Biochemist: The starting design is an 83-residue minibinder: SVLEELEEAAKTGEPLSPKVSKALKKRAKKQSGEDFSGAEAYAKKDAEGDMIFVLKFPDTGEEVGFWADEDDRKEVEKIAKAL

Its target is the Cys-tRNA(Pro)/Cys-tRNA(Cys) deacylase from Enterococcaceae: MSNAVEEFLIAKNVPFESFTFDVSDEENGRAEAEKLQLTVTTIYKTLVLKGNKTGTVIALVPLDGRLDYKKTAKASGNRKVGFPPMEYVLAATGYPHGANTPIGIFMQHPDYVQIFDTSILAHEEVIVSSGELGHSVKVQVNDLLTLIAPIQADILSA

In silico complex, binder last:
Amino acid sequence: MSNAVEEFLIAKNVPFESFTFDVSDEENGRAEAEKLQLTVTTIYKTLVLKGNKTGTVIALVPLDGRLDYKKTAKASGNRKVGFPPMEYVLAATGYPHGANTPIGIFMQHPDYVQIFDTSILAHEEVIVSSGELGHSVKVQVNDLLTLIAPIQADILSA
Amino acid sequence: SVLEELEEAAKTGEPLSPKVSKALKKRAKKQSGEDFSGAEAYAKKDAEGDMIFVLKFPDTGEEVGFWADEDDRKEVEKIAKAL
């Protein structure tokens, strides 16, 4: 059974590999990556933020990375960004916590600001959530960048 | 009350009480996926008078901001009461 993100990737002729593991929790994501012999540094989490000028901001950062909210505000054209409550995330994206996906959000809200941390440029492929809890996809970074056309910026804490 | 503590802390700049700090960190972990056990918790007001929660790591000086409007503050209160 395919999900809407996987169907969209098929329709766009974007190759992907699907997995049944949760990337929303750093400890769980690391454990599952070790079981599957995946490169942990290619796992990226999708963070949903609110900016004071532009509303919903989507940030893609390494699983073990910490978002720098001031750098993110600057990159997104906001004076301030921050993490909103769970009900905001669900209303804005349609995804429950842990299932946020840059691809699924792009499909339904291409107008939302998305920022990918520049560390992603060091990788050929990236693993992200696919919009269902416990499910993820691996895609080529260049395909993802072409599909979504995000802002690319350094948004990690040092 | 928790809500009264948050308003007072935003005026004084003092760190939040241990119970409220634990509640804020628990909520922050759910929102960001990050562990904040080493951070100090604050409620601050911005230049426009809106409250924001800040978790600051004293070793590095790094800060992470979280919105603290009415629904956010009520959620922190709910978590704190369950502790």

How does the binder sit?

Structural biologist: Its second helix and third strand meet around target F83, while acidic side chains pair with target K50, R66, R79 and K80. The structures and the effects of all substitutions are computed, not measured.

Biochemist: What does I52D, in the second strand, do?

Structural biologist: It is predicted to strengthen binding. Isoleucine rests against target K80, whereas aspartate forms a salt bridge with it, plausibly a better use of that positive charge. Binder K30 and Q31 also gain contact with target M86. This variant becomes the reference, the design we build on and compare against.

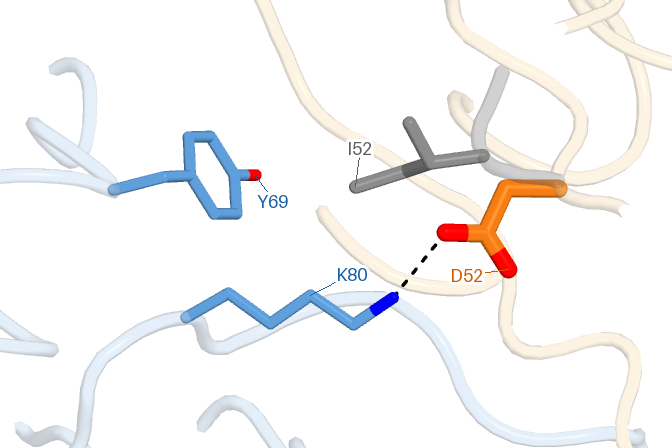
I52D beside target Y69 and K80, with the old side chain gray, the new one orange and target residues blue. Each close-up shows one of several predicted models, with close polar atoms joined by dashes; the text counts only contacts that most of the models share.

Biochemist: And E34I, in the loop after the second helix?

Structural biologist: Predicted binding is far weaker. In the reference, the glutamate pairs with target K45, touches R66, and hydrogen-bonds to Y69 and the L67 backbone. Isoleucine cannot supply those polar interactions, and the binder can no longer be placed reliably.

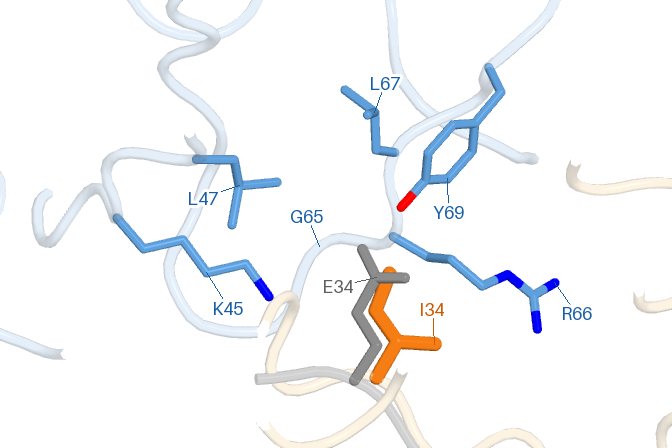
E34I with target K45, R66, L67 and Y69.

Biochemist: What about Q31S, within that helix?

Structural biologist: The predicted effect is negative. Glutamine touches target F83, M86 and H97 and hydrogen-bonds to the P84 backbone. Serine keeps only F83, probably because it is too short to span the patch.

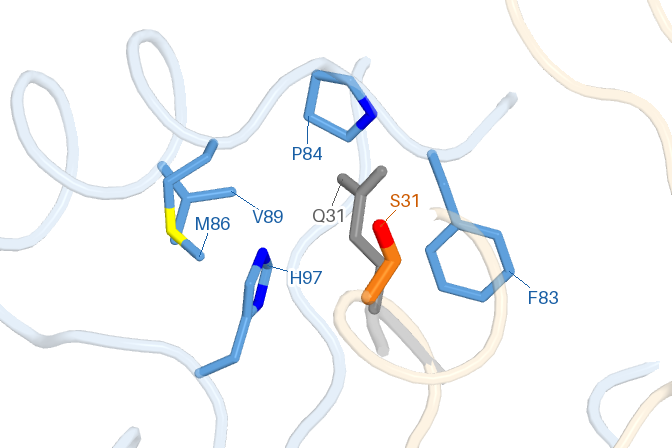
Q31S with target F83, P84, M86 and H97.

Biochemist: Back in the loop, how does E34L fare?

Structural biologist: It is predicted to bind far worse, again with no dependable placement. Leucine branches differently from isoleucine but is equally unable to pair with target K45.

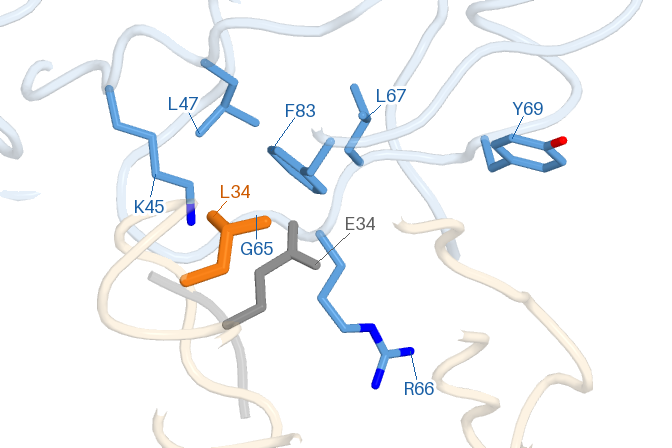
E34L with target K45, R66, L67 and Y69.

Biochemist: And E34D?

Structural biologist: Predicted binding is essentially unchanged. Aspartate retains the salt bridge to target K45 and the contact with R66, but loses the hydrogen bonds to L67 and Y69. That suggests the charge matters more than those bonds. The reference keeps glutamate.

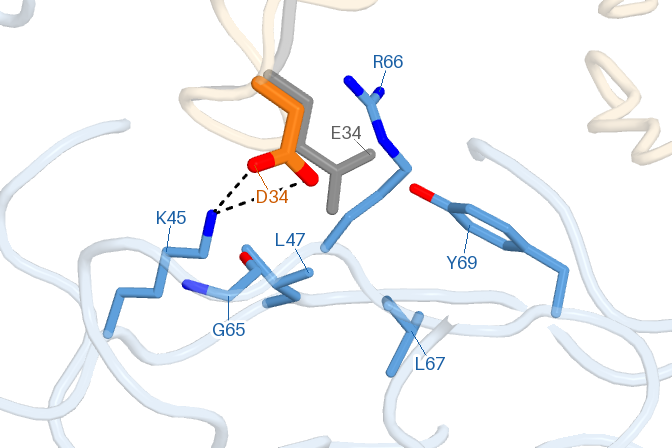
E34D with target K45, R66, L67 and Y69.

Biochemist: What happens with W67N, in the third strand?

Structural biologist: It is predicted to weaken binding. Tryptophan lies across target K50, G51, N52, K80 and G82, with hydrogen bonds to the K50 and F83 backbones. Asparagine touches only G82, so the broad ring seems useful for covering this surface.

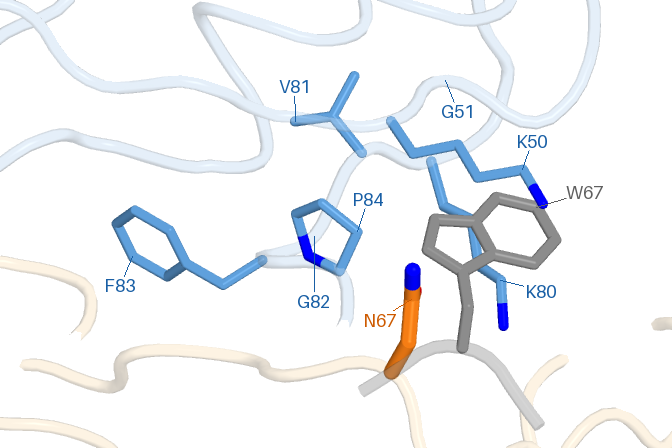
W67N with target K50, G51, K80 and G82.

Biochemist: How about E34M in the loop?

Structural biologist: This variant is predicted to bind worse. Methionine still leans on target R66, but the salt bridge and hydrogen bonds are gone. Its flexibility may make it less disruptive than isoleucine or leucine.

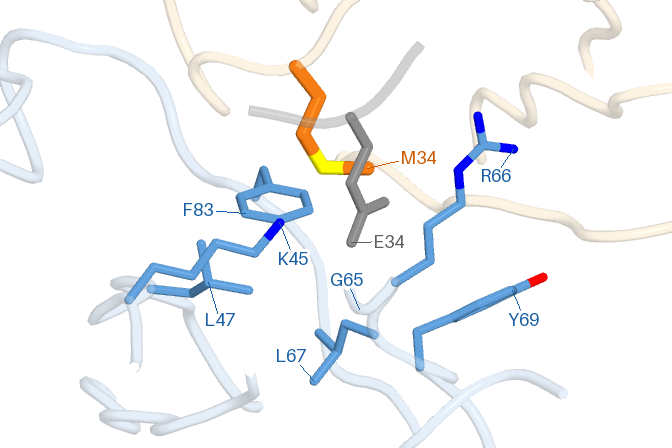
E34M with target K45, R66, L67 and Y69.

Biochemist: And D46N, in the first strand?

Structural biologist: Predicted binding is weaker. A salt bridge with target K80 dwindles to a glancing contact. Since asparagine is about the size of aspartate, the missing charge is the likely cause.

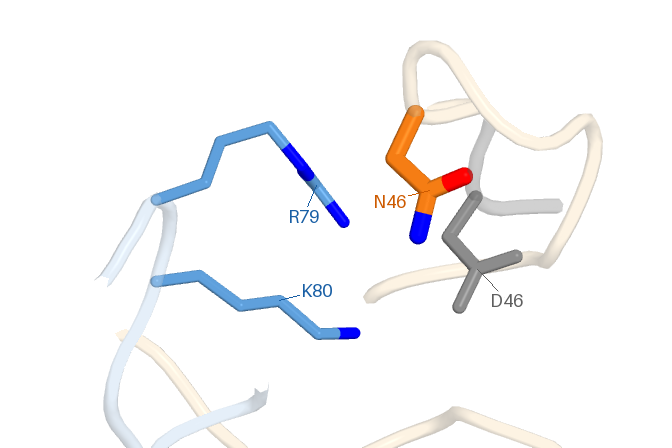
D46N with target R79 and K80.

Biochemist: What does V64I do in the third strand?

Structural biologist: Its predicted effect is negative. Valine contacts both target Y69 and F83, isoleucine only Y69. The extra carbon may fit less neatly between the rings.

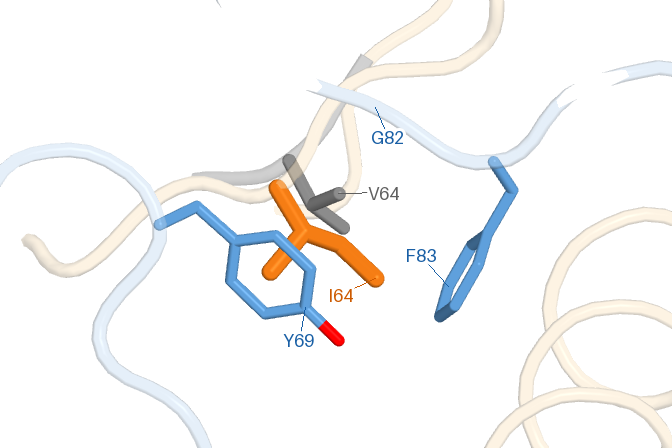
V64I with target Y69, G82 and F83.

Biochemist: And D72L, in the third helix?

Structural biologist: It is predicted to bind far better, and joins I52D in the reference. Aspartate touches target P85, while leucine has no consistent partner, so direct contacts don't explain the gain. Elsewhere, binder E48 and M51 engage target K80, while binder D52 and D69 lose their salt bridges. Removing a charge beside a nonpolar proline might help.

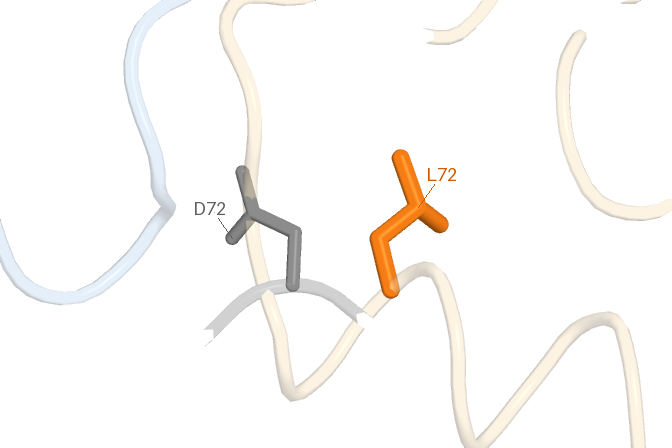
D72L, with the old binder laid onto the new pose and no target residue near enough to draw.

Biochemist: What about K30Y, in the second helix?

Structural biologist: Predicted binding is stronger, so this substitution also enters the reference. Lysine touches target M86; tyrosine lies against both M86 and H97, with a backbone hydrogen bond to H97. An aromatic ring plausibly suits those neighbors. The binder also shifts: its R27 reaches target F83 and P84, and its Q31 switches its hydrogen bond from the backbone of target P84 to that of V48.

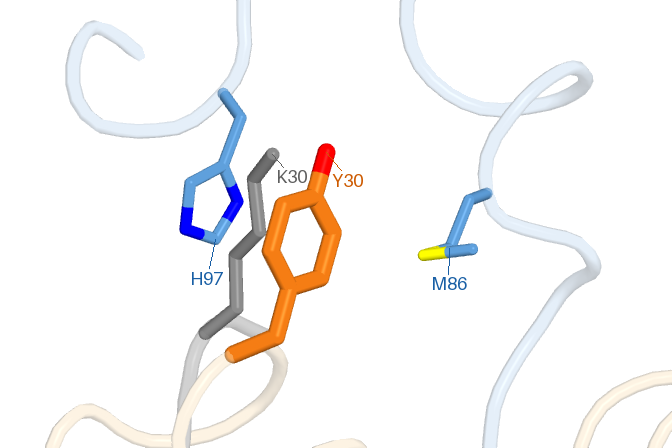
K30Y with target M86 and H97.

Biochemist: How does D52S, in the second strand, compare?

Structural biologist: The predicted effect is strongly negative. In the current reference, the aspartate again pairs with target K80. Serine, short and neutral, makes no lasting target contact, which points to the value of that charge pair.

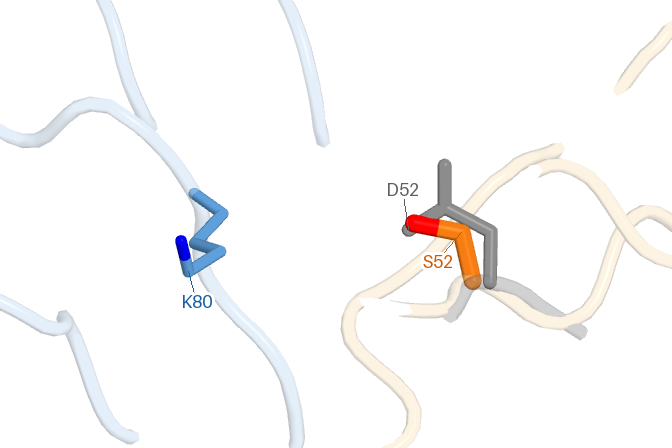
D52S with target K80.

Biochemist: And L72I, in the third helix?

Structural biologist: It is predicted to weaken binding greatly. Leucine now touches target F83, but so does isoleucine, so that contact alone doesn't explain it. Branching nearer the backbone may disturb the helix or its fit. Binder A28 does lose target F83, and binder Q31 loses its bond to target V48.

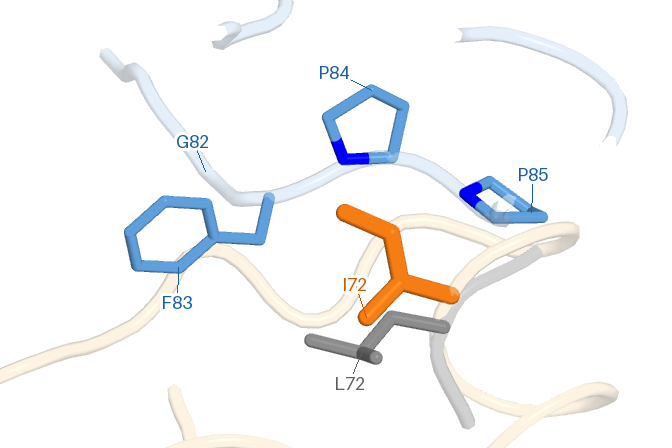
L72I with target F83, P84 and P85.

Biochemist: What about D52W, back in the second strand?

Structural biologist: That variant is predicted to bind much worse. Tryptophan reaches target K80 but cannot form a salt bridge, and binder D46 loses its pairing with target R79. Bulk appears to be no substitute for charge here.

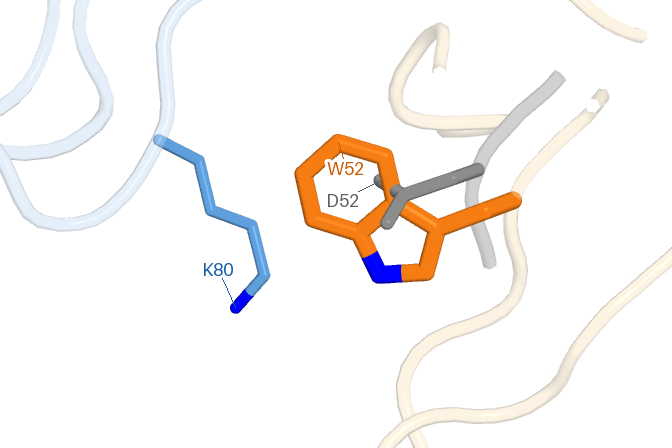
D52W with target K80.

Biochemist: What does E75P do in the third helix?

Structural biologist: Predicted binding is much weaker. Glutamate rests on target P85 and hydrogen-bonds to the M86 backbone. Proline holds neither contact, and the binder shifts. Lacking a backbone amide hydrogen, it may also distort the helix.

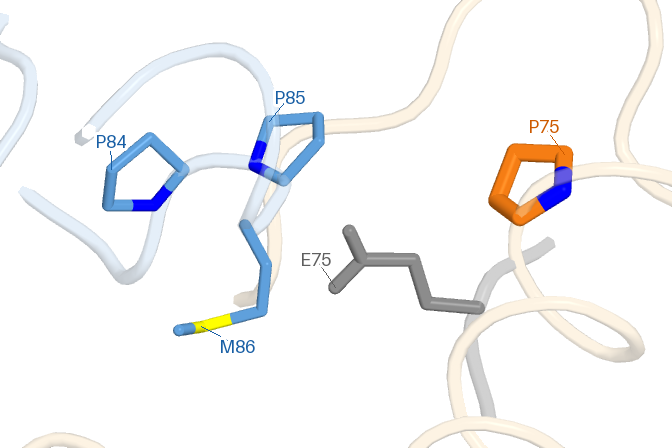
E75P with target P84, P85 and M86.

Biochemist: And Q31Y, in the second helix?

Structural biologist: The predicted effect is large and negative. Tyrosine, like glutamine, touches target F83 and hydrogen-bonds to the V48 backbone, and it adds packing against L47, V48 and L49. These contacts don't account for the loss, though the ring might crowd the site.

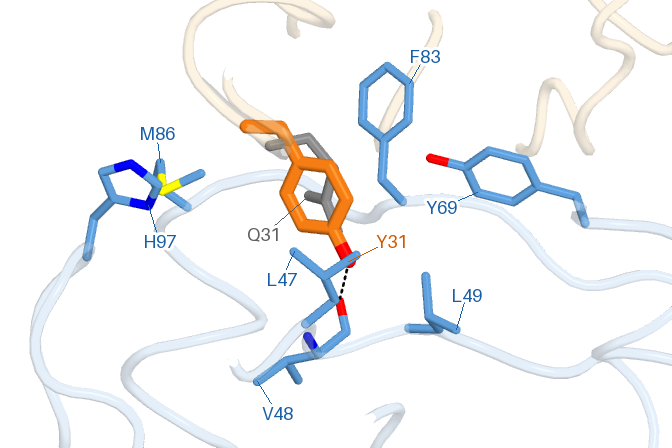
Q31Y with target L47, V48, L49 and F83.

Biochemist: How about its neighbor, S32Y?

Structural biologist: It is predicted to bind far worse. The backbone hydrogen bond to target K45 survives, and the ring adds contacts with target L47 and F83, while binder V64 loses target R66. The cause is unclear, but a small side chain may fit more easily.

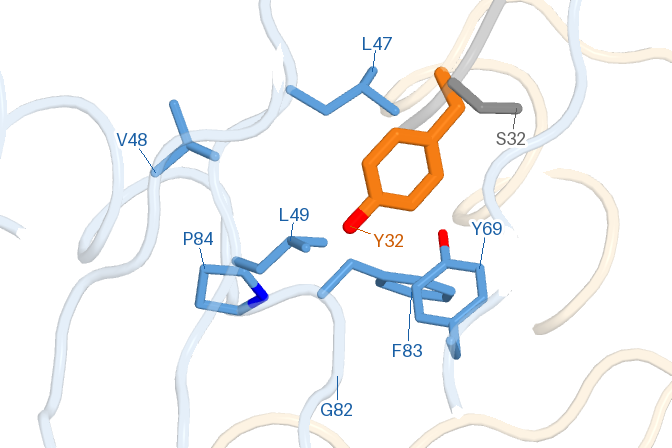
S32Y with target L47, Y69 and F83.

Biochemist: Which design ranks highest overall?

Structural biologist: The I52D/D72L/K30Y variant, which has a confidently modelled interface and is predicted to bind far better than the start: SVLEELEEAAKTGEPLSPKVSKALKKRAKYQSGEDFSGAEAYAKKDAEGDMDFVLKFPDTGEEVGFWADEDLRKEVEKIAKAL

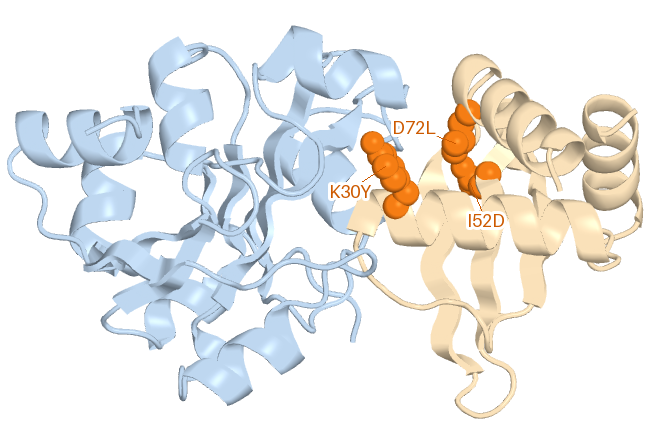
The final complex, with the target pale blue, the binder pale orange and the I52D/D72L/K30Y side chains as orange spheres.

Biochemist: So what does this target want from a binder?

Structural biologist: The predictions favor acidic side chains facing its lysines and arginines. Binder D46 and D52 pair with target K80, and binder position 34 takes glutamate or aspartate near target K45 and R66.

Around target F83, they favor a particular fit: glutamine at binder position 31, serine at 32, valine at 64 and leucine at 72. Aromatic rings suit binder position 30, against target M86 and H97, and binder position 67, across target K50 and K80. Binder E75 adds a hydrogen bond to the target M86 backbone.

They argue against neutralizing binder positions 34, 46 or 52, shortening Q31 or W67, or placing isoleucine at 64 or 72, proline at 75, or tyrosine at 31 or 32, even though those tyrosines touch more of the target.